# Side-chain requirements for an antibody Fv against a poxvirus ankyrin repeat protein

The target was an ankyrin repeat protein, or possibly one domain of it, from an unclassified poxvirus. Its site combined helices and loops bearing charged, polar and aromatic side chains. All structures and binding effects described here were computed, and none was tested experimentally.

Target sequence: MTRIKNKCDNEIFRLNAIKLNDGYTADIFLYCRDTDLLARFVNNKNMLDIHKRFNIYRSSIEKSIDIGRERMRVLDAAMKSIDDIDFFRYLPHHVKYFILSNLDNDKLEKISK

Starting Fv: VH: EVQLVESGGGLVQPGKSLKLSCEASGFTFSSYHMHWVRQAPGRGLESVAYISRKGKLTKYADAVKGRFTVSRDNAKNLLFLQMNILKSEDTAMYYCARGTYGYDYWGQGTMVTVSS VL: DIQMTQSPSSLPASLGDRVTINCQASQDIKFFLNWYQQKPGKAPKLLIYYADALADGVPSRFSGSGSGRDSSFTISSLESEDIGSYYCQQSYDYPFTFGPGTKLEIK

Folding the sequences together gives this model.
Amino acid sequence: MTRIKNKCDNEIFRLNAIKLNDGYTADIFLYCRDTDLLARFVNNKNMLDIHKRFNIYRSSIEKSIDIGRERMRVLDAAMKSIDDIDFFRYLPHHVKYFILSNLDNDKLEKISK
Amino acid sequence: EVQLVESGGGLVQPGKSLKLSCEASGFTFSSYHMHWVRQAPGRGLESVAYISRKGKLTKYADAVKGRFTVSRDNAKNLLFLQMNILKSEDTAMYYCARGTYGYDYWGQGTMVTVSS
Amino acid sequence: DIQMTQSPSSLPASLGDRVTINCQASQDIKFFLNWYQQKPGKAPKLLIYYADALADGVPSRFSGSGSGRDSSFTISSLESEDIGSYYCQQSYDYPFTFGPGTKLEIK
């Protein structure tokens, strides 16, 4: 029990030591439920092959990476579609991004049709 | 593999017109918005024109508004740039580019030289 | 239009050096910033998008950081194939303007 707890704590410590930017570390891929935040950082340099450096949390990190990638894919597809929709087409690019980020993946996929 | 191939460049006199084409392959062209980007010799990059997936929205740099028209033919996988009333400052390599968050694939460019 | 500046305009460096290029926007652009590499005689290549995301197939020695008005691009250990010009670009609002470029030369 103590040996397993120490290995878990070590992996969490190593995740916290991996900076993504000034405000975030890679531990968001273990705890964070904000799929937009996961999508924001899934292609960060320090996320490259990161799951391979972990054993205990490998599958959890892989799942969060997959969630972030899927969110990124559906956001990108919706961003490509939105400029052909009368209501949204004249908004600045960053405004469209933040509006779309408030929608779940199902709604984003409907917009992308 | 994604490919973008520009054509239609050449030497033209000021005040004349030229139409550039970009042929796309290796991806679903109608699913992407497209860009024209230019680079004057020895100079930096300039975004020139934007067109949405279905062509309902176009945008232009101020320097070319009213003179250039971007269009697309999704059935033929073609992007166009009609350049009217050409000026010497329009002399540049013209690239077509794909992407939403950035220009992720570029053609090799076609050179337009506007000179007397 | 959003004005972009870069520093330095020219950067001589040695193989293995850590190289940093800075980019400034005329207004807050949040994370909507890209970095491109252009080798002589070639089309530009996207390296970094959304300030710090690696584009597909880009080596991990390349990285970006920053938000707001100030961003930076870093090569952790310079390699001979990294010679060329580097451009930042804001993707905050159209026209998506570029910085003037930084010419990277290897001594």

Residues are numbered sequentially along each chain. H: and L: mark the binder's heavy and light chains, and unprefixed residues belong to the target. Initially, CDR-H2 lay against Lys80, Ser81, Asp83, Asp84 and Arg89, while the light chain covered Arg40, Asn43, Lys45, His93, His94, Tyr97 and Phe98. Each variant was made from, and compared with, the baseline, meaning the best design up to that point.

## 1. H:T100K + L:L54S

Predicted affinity decreased sharply. H:Thr100 in CDR-H3 had only grazed Asp76 and Lys80, whereas L:Leu54 in CDR-L2 had packed against Lys45 and shared a main-chain hydrogen bond with Asn43. No reliable pose emerged. Serine may have offered too little packing, or the new lysine may have repelled Lys80.

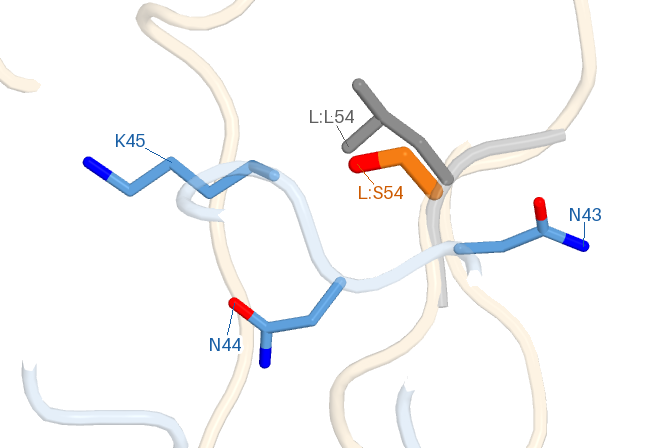
L:L54S beside Asn43, Asn44 and Lys45, with the old side chain gray, the new one orange and target residues blue. Only one of the repeated predictions is pictured each time, with dashes for its possible hydrogen bonds; the text counts only contacts that most of the models share.

## 2. H:S52D + L:Y92H

This pair was predicted to be severely damaging. H:Ser52 had touched Asp83 and hydrogen-bonded to Asp84, so aspartate there plausibly met charge repulsion. L:Tyr92 in CDR-L3 had held His94 through packing and through main-chain and side-chain hydrogen bonds. The variant's placement was uncertain, and neither replacement could be blamed alone.

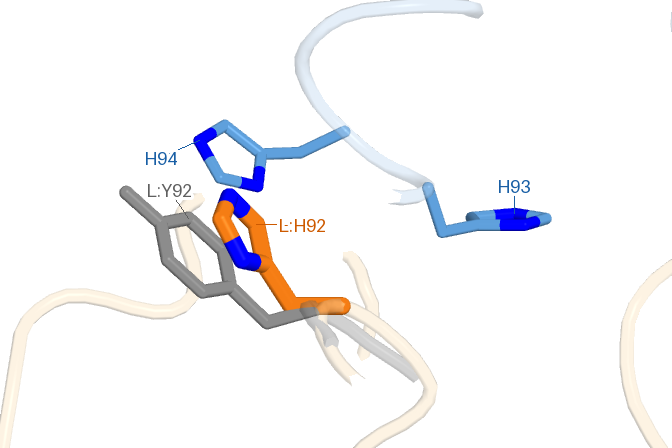
L:Y92H near His94 and His93, superimposed on the baseline pose.

## 3. H:K56R + H:T100N

Predicted affinity decreased. H:Lys56 in CDR-H2 had rested on Asp84, its backbone bonding to Asp84 and Arg89, while H:Thr100 had made little contact. Arginine preserved the charge and asparagine remained polar, yet no dependable pose was found. The earlier contacts did not explain the loss.

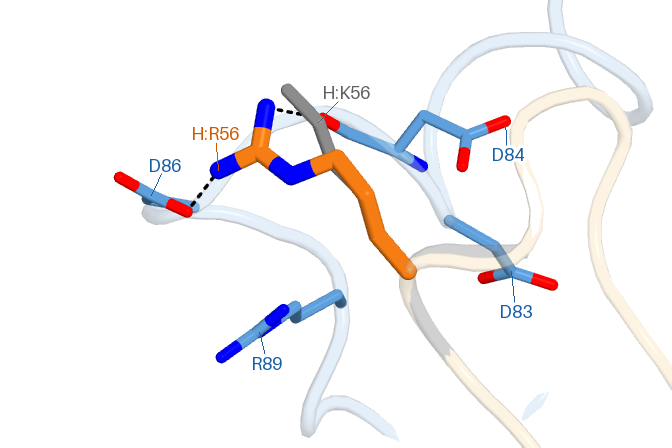
H:K56R with Asp83, Asp84, Asp86 and Arg89.

## 4. H:Y101K + L:Y50G + L:S91R + L:Y92F

A large loss of affinity was predicted, with no credible binding geometry. H:Tyr101 had packed against Met72, L:Tyr50 against Tyr97 and L:Tyr92 against His94. Two of these rings disappeared and the third lost its hydroxyl, while bulky arginine replaced L:Ser91, which had just reached His93. Any of these changes could have contributed.

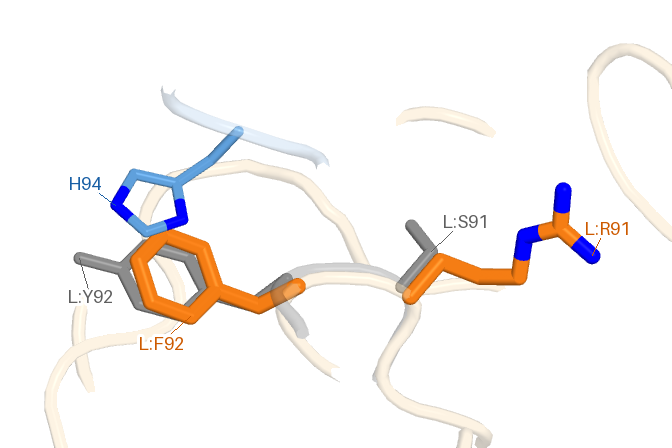
L:Y92F + L:S91R near His94, overlaid on the baseline pose.

## 5. L:Y92L

On its own, this replacement was predicted to be highly damaging, and the Fv could not be placed reliably. Leucine lacks both the flat ring and the hydroxyl that tyrosine had offered His94. Hydrophobic bulk alone therefore appeared insufficient here.

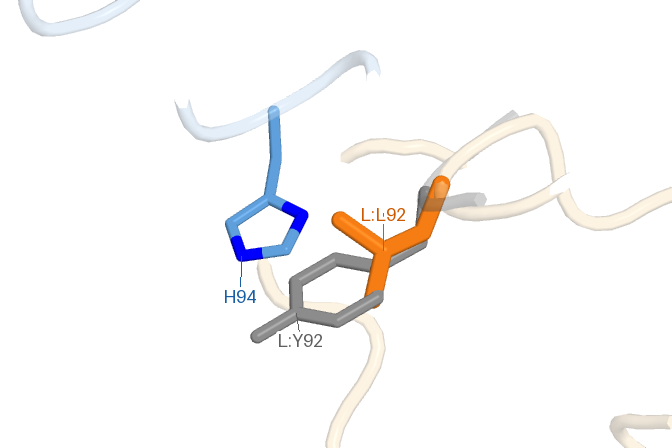
L:Y92L near His94, overlaid on the baseline pose.

## 6. L:F31P + L:Y49K

The combination was predicted to be damaging and left the pose unresolved. L:Phe31 in CDR-L1 had lain against Arg40, Tyr97 and Phe98, and framework L:Tyr49 had bonded to Asn43 and touched Met72. Losing either ring could have mattered, as could proline's restriction of the loop.

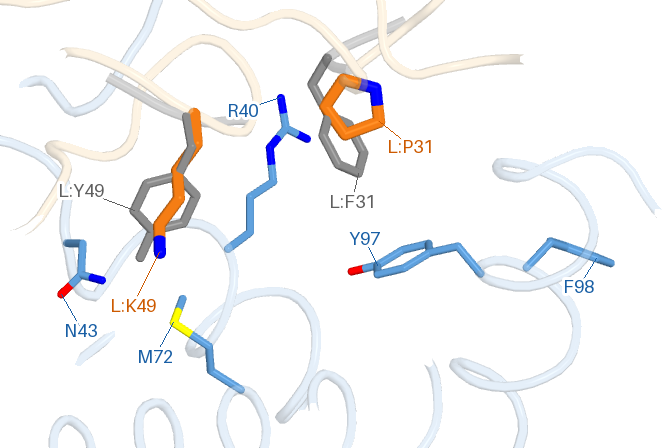
L:F31P + L:Y49K with Arg40, Asn43, Met72, Tyr97 and Phe98.

## 7. H:H33Q + H:Y101S

Predicted affinity increased, and this variant became the baseline. H:His33 in CDR-H1 had lacked a steady partner, but glutamine hydrogen-bonded to the Met79 backbone and packed against Lys80, perhaps helped by its flexible amide side chain. H:Ser101 gave up the tyrosine's Met72 contact and only brushed His93. Elsewhere, L:Asp93 gained a bond to the His93 backbone, while L:Phe32 lost contact with His93 and L:Tyr49 with Met72. The two replacements' contributions were not separated.

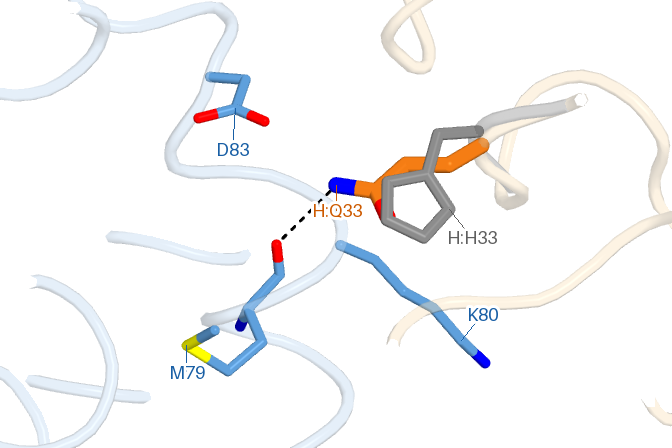
H:H33Q with Met79, Lys80 and Asp83.

## 8. L:F31I

Predicted affinity fell steeply. Isoleucine kept the Arg40 contact but no longer reached Tyr97 or Phe98. Neighbouring L:Lys30 and L:Phe32 also lost Phe98, and the L:Tyr50 backbone lost its bond to Arg40. The broad phenyl ring had apparently supported a whole aromatic cluster, which a branched side chain could not sustain.

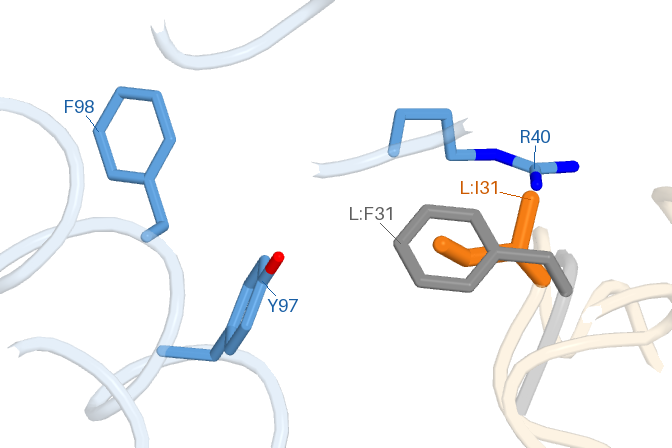
L:F31I with Arg40, Tyr97 and Phe98.

## 9. L:A53H + L:D93Q

These replacements were predicted to be damaging, and the Fv adopted a different pose. L:Ala53 had touched Asn43, whereas histidine lay against Lys107. L:Asp93 had contacted Pro92 and the His93 backbone, whereas glutamine merely grazed Asp86. One or both larger side chains may have fitted the original arrangement poorly.

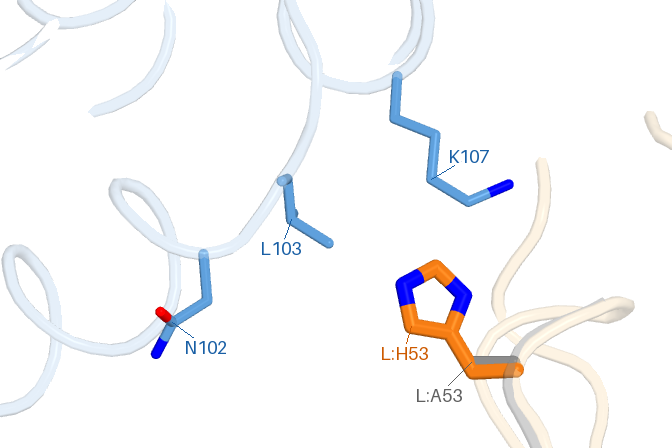
L:A53H near Asn102, Leu103 and Lys107, with the previous binder superimposed on the new pose.

## 10. L:D52S

This single replacement was predicted to be advantageous and was carried forward. L:Asp52 in CDR-L2 had formed a salt bridge with Arg40; serine instead touched Asn21 and hydrogen-bonded to Asn44. In the framework, the L:Gly66 backbone gained a bond to Asn21, and L:Ser67 one to Asp22. The bonds from L:Tyr50 to Arg40 and from L:Asp93 to His93 disappeared. A small neutral side chain may have let the light chain approach the acidic Asp22 loop, outweighing these losses.

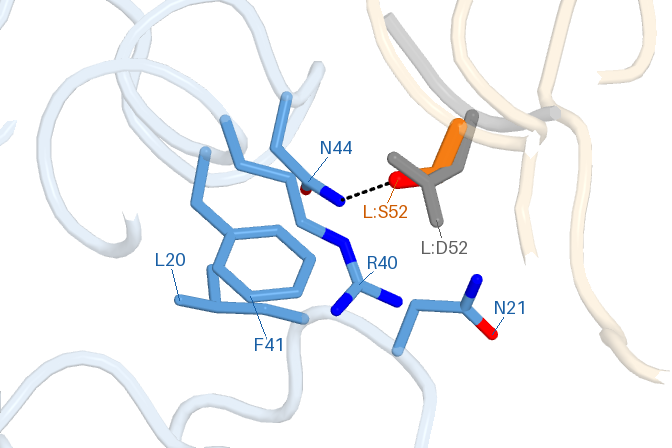
L:D52S with Asn21, Arg40 and Asn44.

## 11. H:K56R + H:L57S + H:G102S + L:A53S

Predicted affinity increased, and all four replacements entered the baseline. H:Arg56 kept the lysine's Asp84 contacts, adding a salt bridge with Asp86 and hydrogen bonds to Arg89 and the Asp84 backbone. H:Ser57 touched Asp83 and Arg89 as leucine had, and position H:102 still lacked a steady partner. L:Ser53 retained the Asn43 contact while its hydroxyl bonded to the Arg40 backbone, and H:Ser101 gained a bond to His93.

The richer polar network plausibly explained the gain, although no replacement was isolated. H:K56R had also appeared in variant 3, so that loss may have reflected H:T100N or the different background.

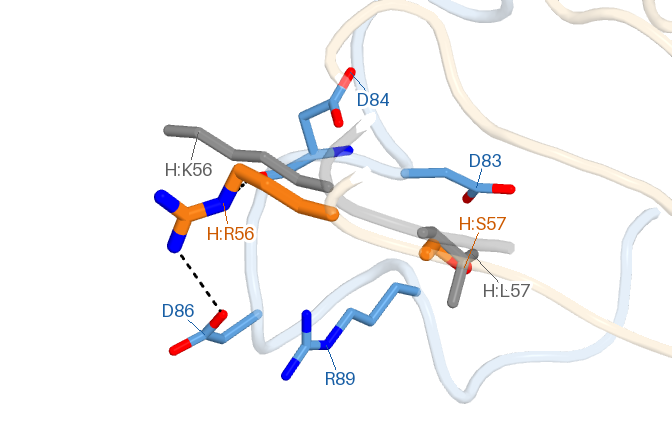
H:K56R + H:L57S with Asp83, Asp84, Asp86 and Arg89.

## 12. H:Y32K + H:S57T + L:F32V + L:F96L

The set was predicted to be strongly damaging and yielded no trustworthy pose. L:Phe32 had spanned His93, His94, Tyr97 and Phe98, and L:Phe96 had met His93; smaller aliphatic groups probably covered these rings poorly. Lysine also brought a like charge to where H:Tyr32 had touched Lys80, and threonine added a methyl beside Asp83 and Arg89.

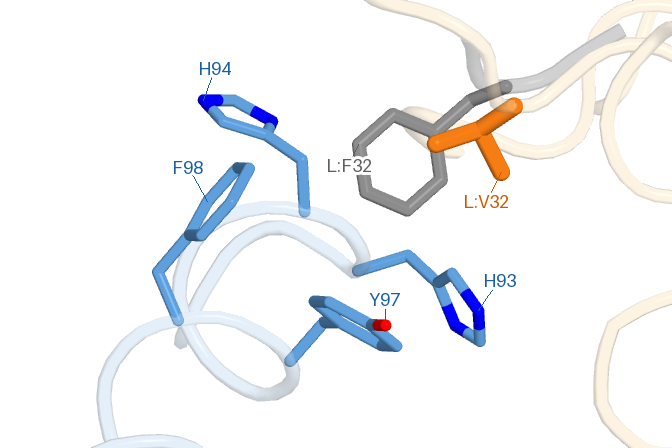
L:F32V near His93, His94, Tyr97 and Phe98, overlaid on the baseline pose.

## 13. H:S57T + L:Y49I + L:Y50L + L:Y92T

Predicted affinity dropped greatly, and placement was again uncertain. Besides the change next to Asp83 and Arg89, the variant removed three tyrosines: L:Tyr49 from Asn43, L:Tyr50 from Tyr97 and L:Tyr92 from His94. Given variant 5, losing L:Tyr92 might have sufficed, leaving the other effects unknown.

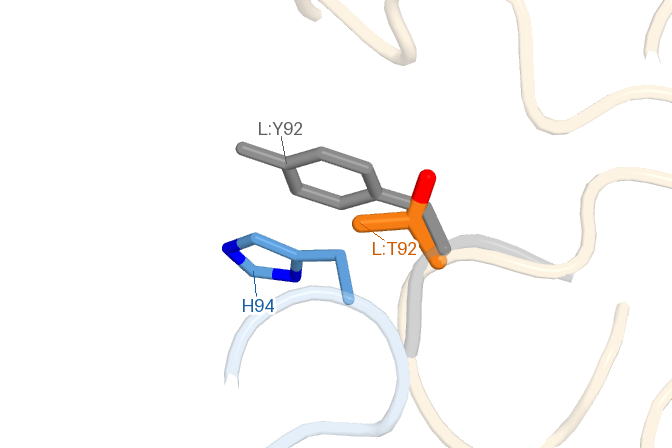
L:Y92T near His94, overlaid on the baseline pose.

## 14. H:Y32Q + H:S57N + H:T100I + L:F96N

Together, these replacements were predicted to be tolerated, and the baseline was kept. H:Gln32 exchanged packing on Lys80 for a hydrogen bond, H:Asn57 added bonds to Asp83 and Arg89, and H:Ile100 extended the threonine's Met79 contact to Lys80. H:Arg53 also bonded to the Lys80 backbone, and H:Lys59 no longer sat near the like-charged Lys96. However, L:Asn96 lost the packing on His93, and H:Gln33 its Met79 bond. Gains and losses may have cancelled.

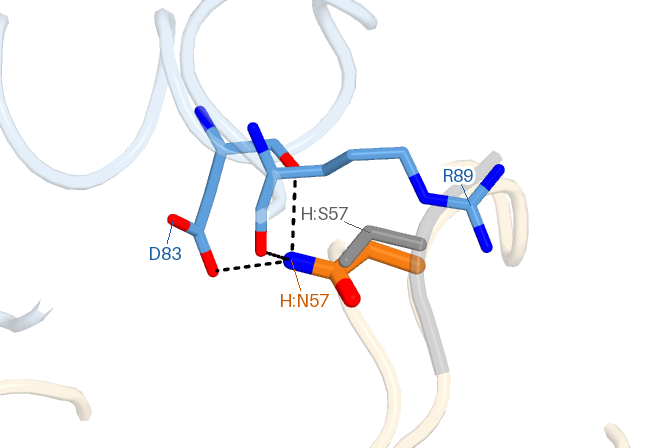
H:S57N with Asp83 and Arg89.

## 15. L:D93N

Predicted affinity was essentially unchanged, and the replacement was not retained. Asparagine packed against Pro92 as aspartate had, although H:Arg53 lost its packing on Ser81. Negative charge thus seemed dispensable at this CDR-L3 position when shape was preserved.

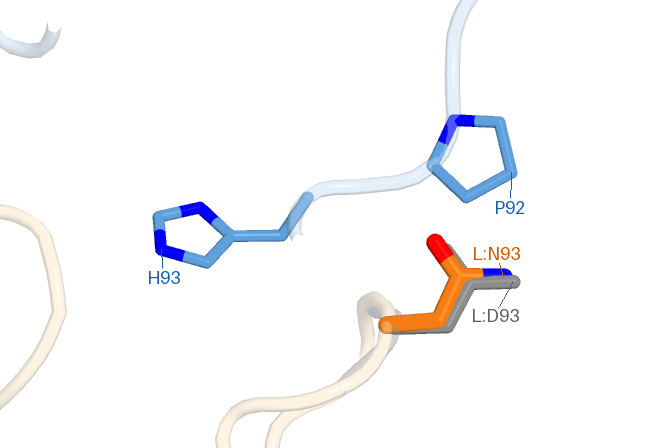
L:D93N with Pro92 and His93.

## 16. H:Q33Y + H:S52T + H:R56K + L:D93T

A large decrease in affinity was predicted. H:Tyr33 traded the glutamine's Met79 bond for contacts with Ser81 and the Asp83 backbone, while H:Thr52 still bonded to Asp84. H:Lys56 kept the Asp86 salt bridge but lost the hydrogen bonds to Asp84 and Arg89, and L:Thr93 left Pro92, scarcely touching Lys80. H:Tyr50 and H:Ser57 stopped packing on Asp83, and H:Arg53 on Lys80. Added bulk at H:33 or H:52 may have displaced CDR-H2.

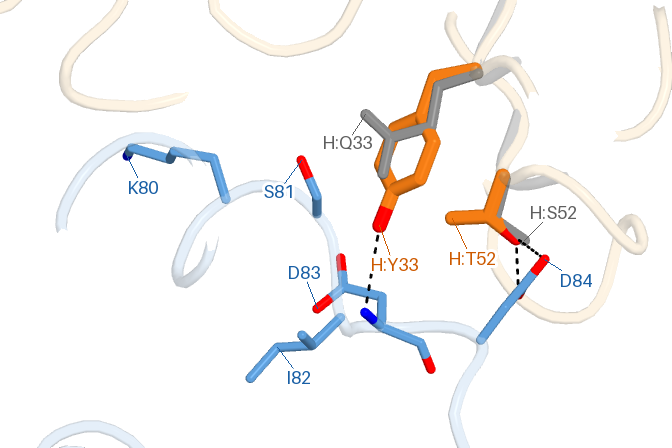
H:Q33Y + H:S52T near Lys80, Ser81, Asp83 and Asp84, with the previous binder superimposed on the new pose.

## The final design and the target's preferences

Variant 11 was the best overall, with a confidently modelled interface and predicted affinity far above that of the starting Fv. It carried H:H33Q + H:K56R + H:L57S + H:Y101S + H:G102S + L:D52S + L:A53S.

Final Fv: VH: EVQLVESGGGLVQPGKSLKLSCEASGFTFSSYQMHWVRQAPGRGLESVAYISRKGRSTKYADAVKGRFTVSRDNAKNLLFLQMNILKSEDTAMYYCARGTSSYDYWGQGTMVTVSS VL: DIQMTQSPSSLPASLGDRVTINCQASQDIKFFLNWYQQKPGKAPKLLIYYASSLADGVPSRFSGSGSGRDSSFTISSLESEDIGSYYCQQSYDYPFTFGPGTKLEIK

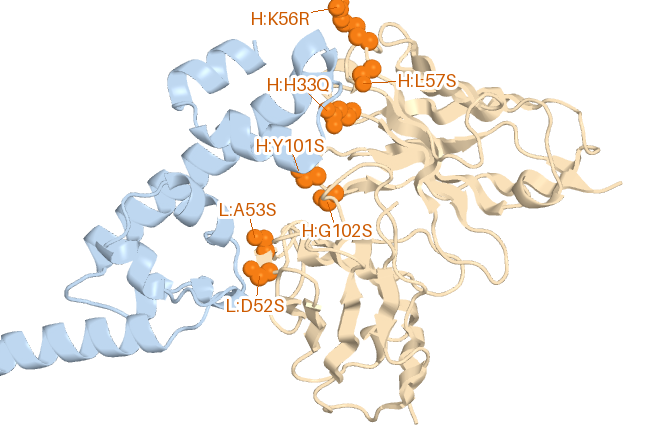
The final complex, with the target pale blue, the binder pale orange and side chains differing from the start as orange spheres.

The predictions favored aromatic side chains against His93, His94, Tyr97 and Phe98. Single replacements supported L:Phe31 and L:Tyr92 most directly, while the case for L:Phe32 and L:Tyr50 rested on combined changes. Near Asn21 and Asn44, small neutral L:Ser52 was preferred even to a salt bridge.

The stretch from Met79 to Arg89 appeared to suit hydrogen-bond donors and positive charge, supplied by H:Gln33, H:Ser52, H:Arg53 and H:Arg56. L:Ser53 and H:Ser101 added hydrogen bonds to Arg40 and His93, though their individual benefits were untested. Positions H:32, H:57, H:100, L:93 and L:96 allowed some variation.

The predictions argued most clearly against aliphatic substitutes for L:Phe31 and L:Tyr92. More tentatively, they disfavored an acidic residue beside Asp83 and Asp84, lysine close to Lys80, and large rings at H:33 or L:53.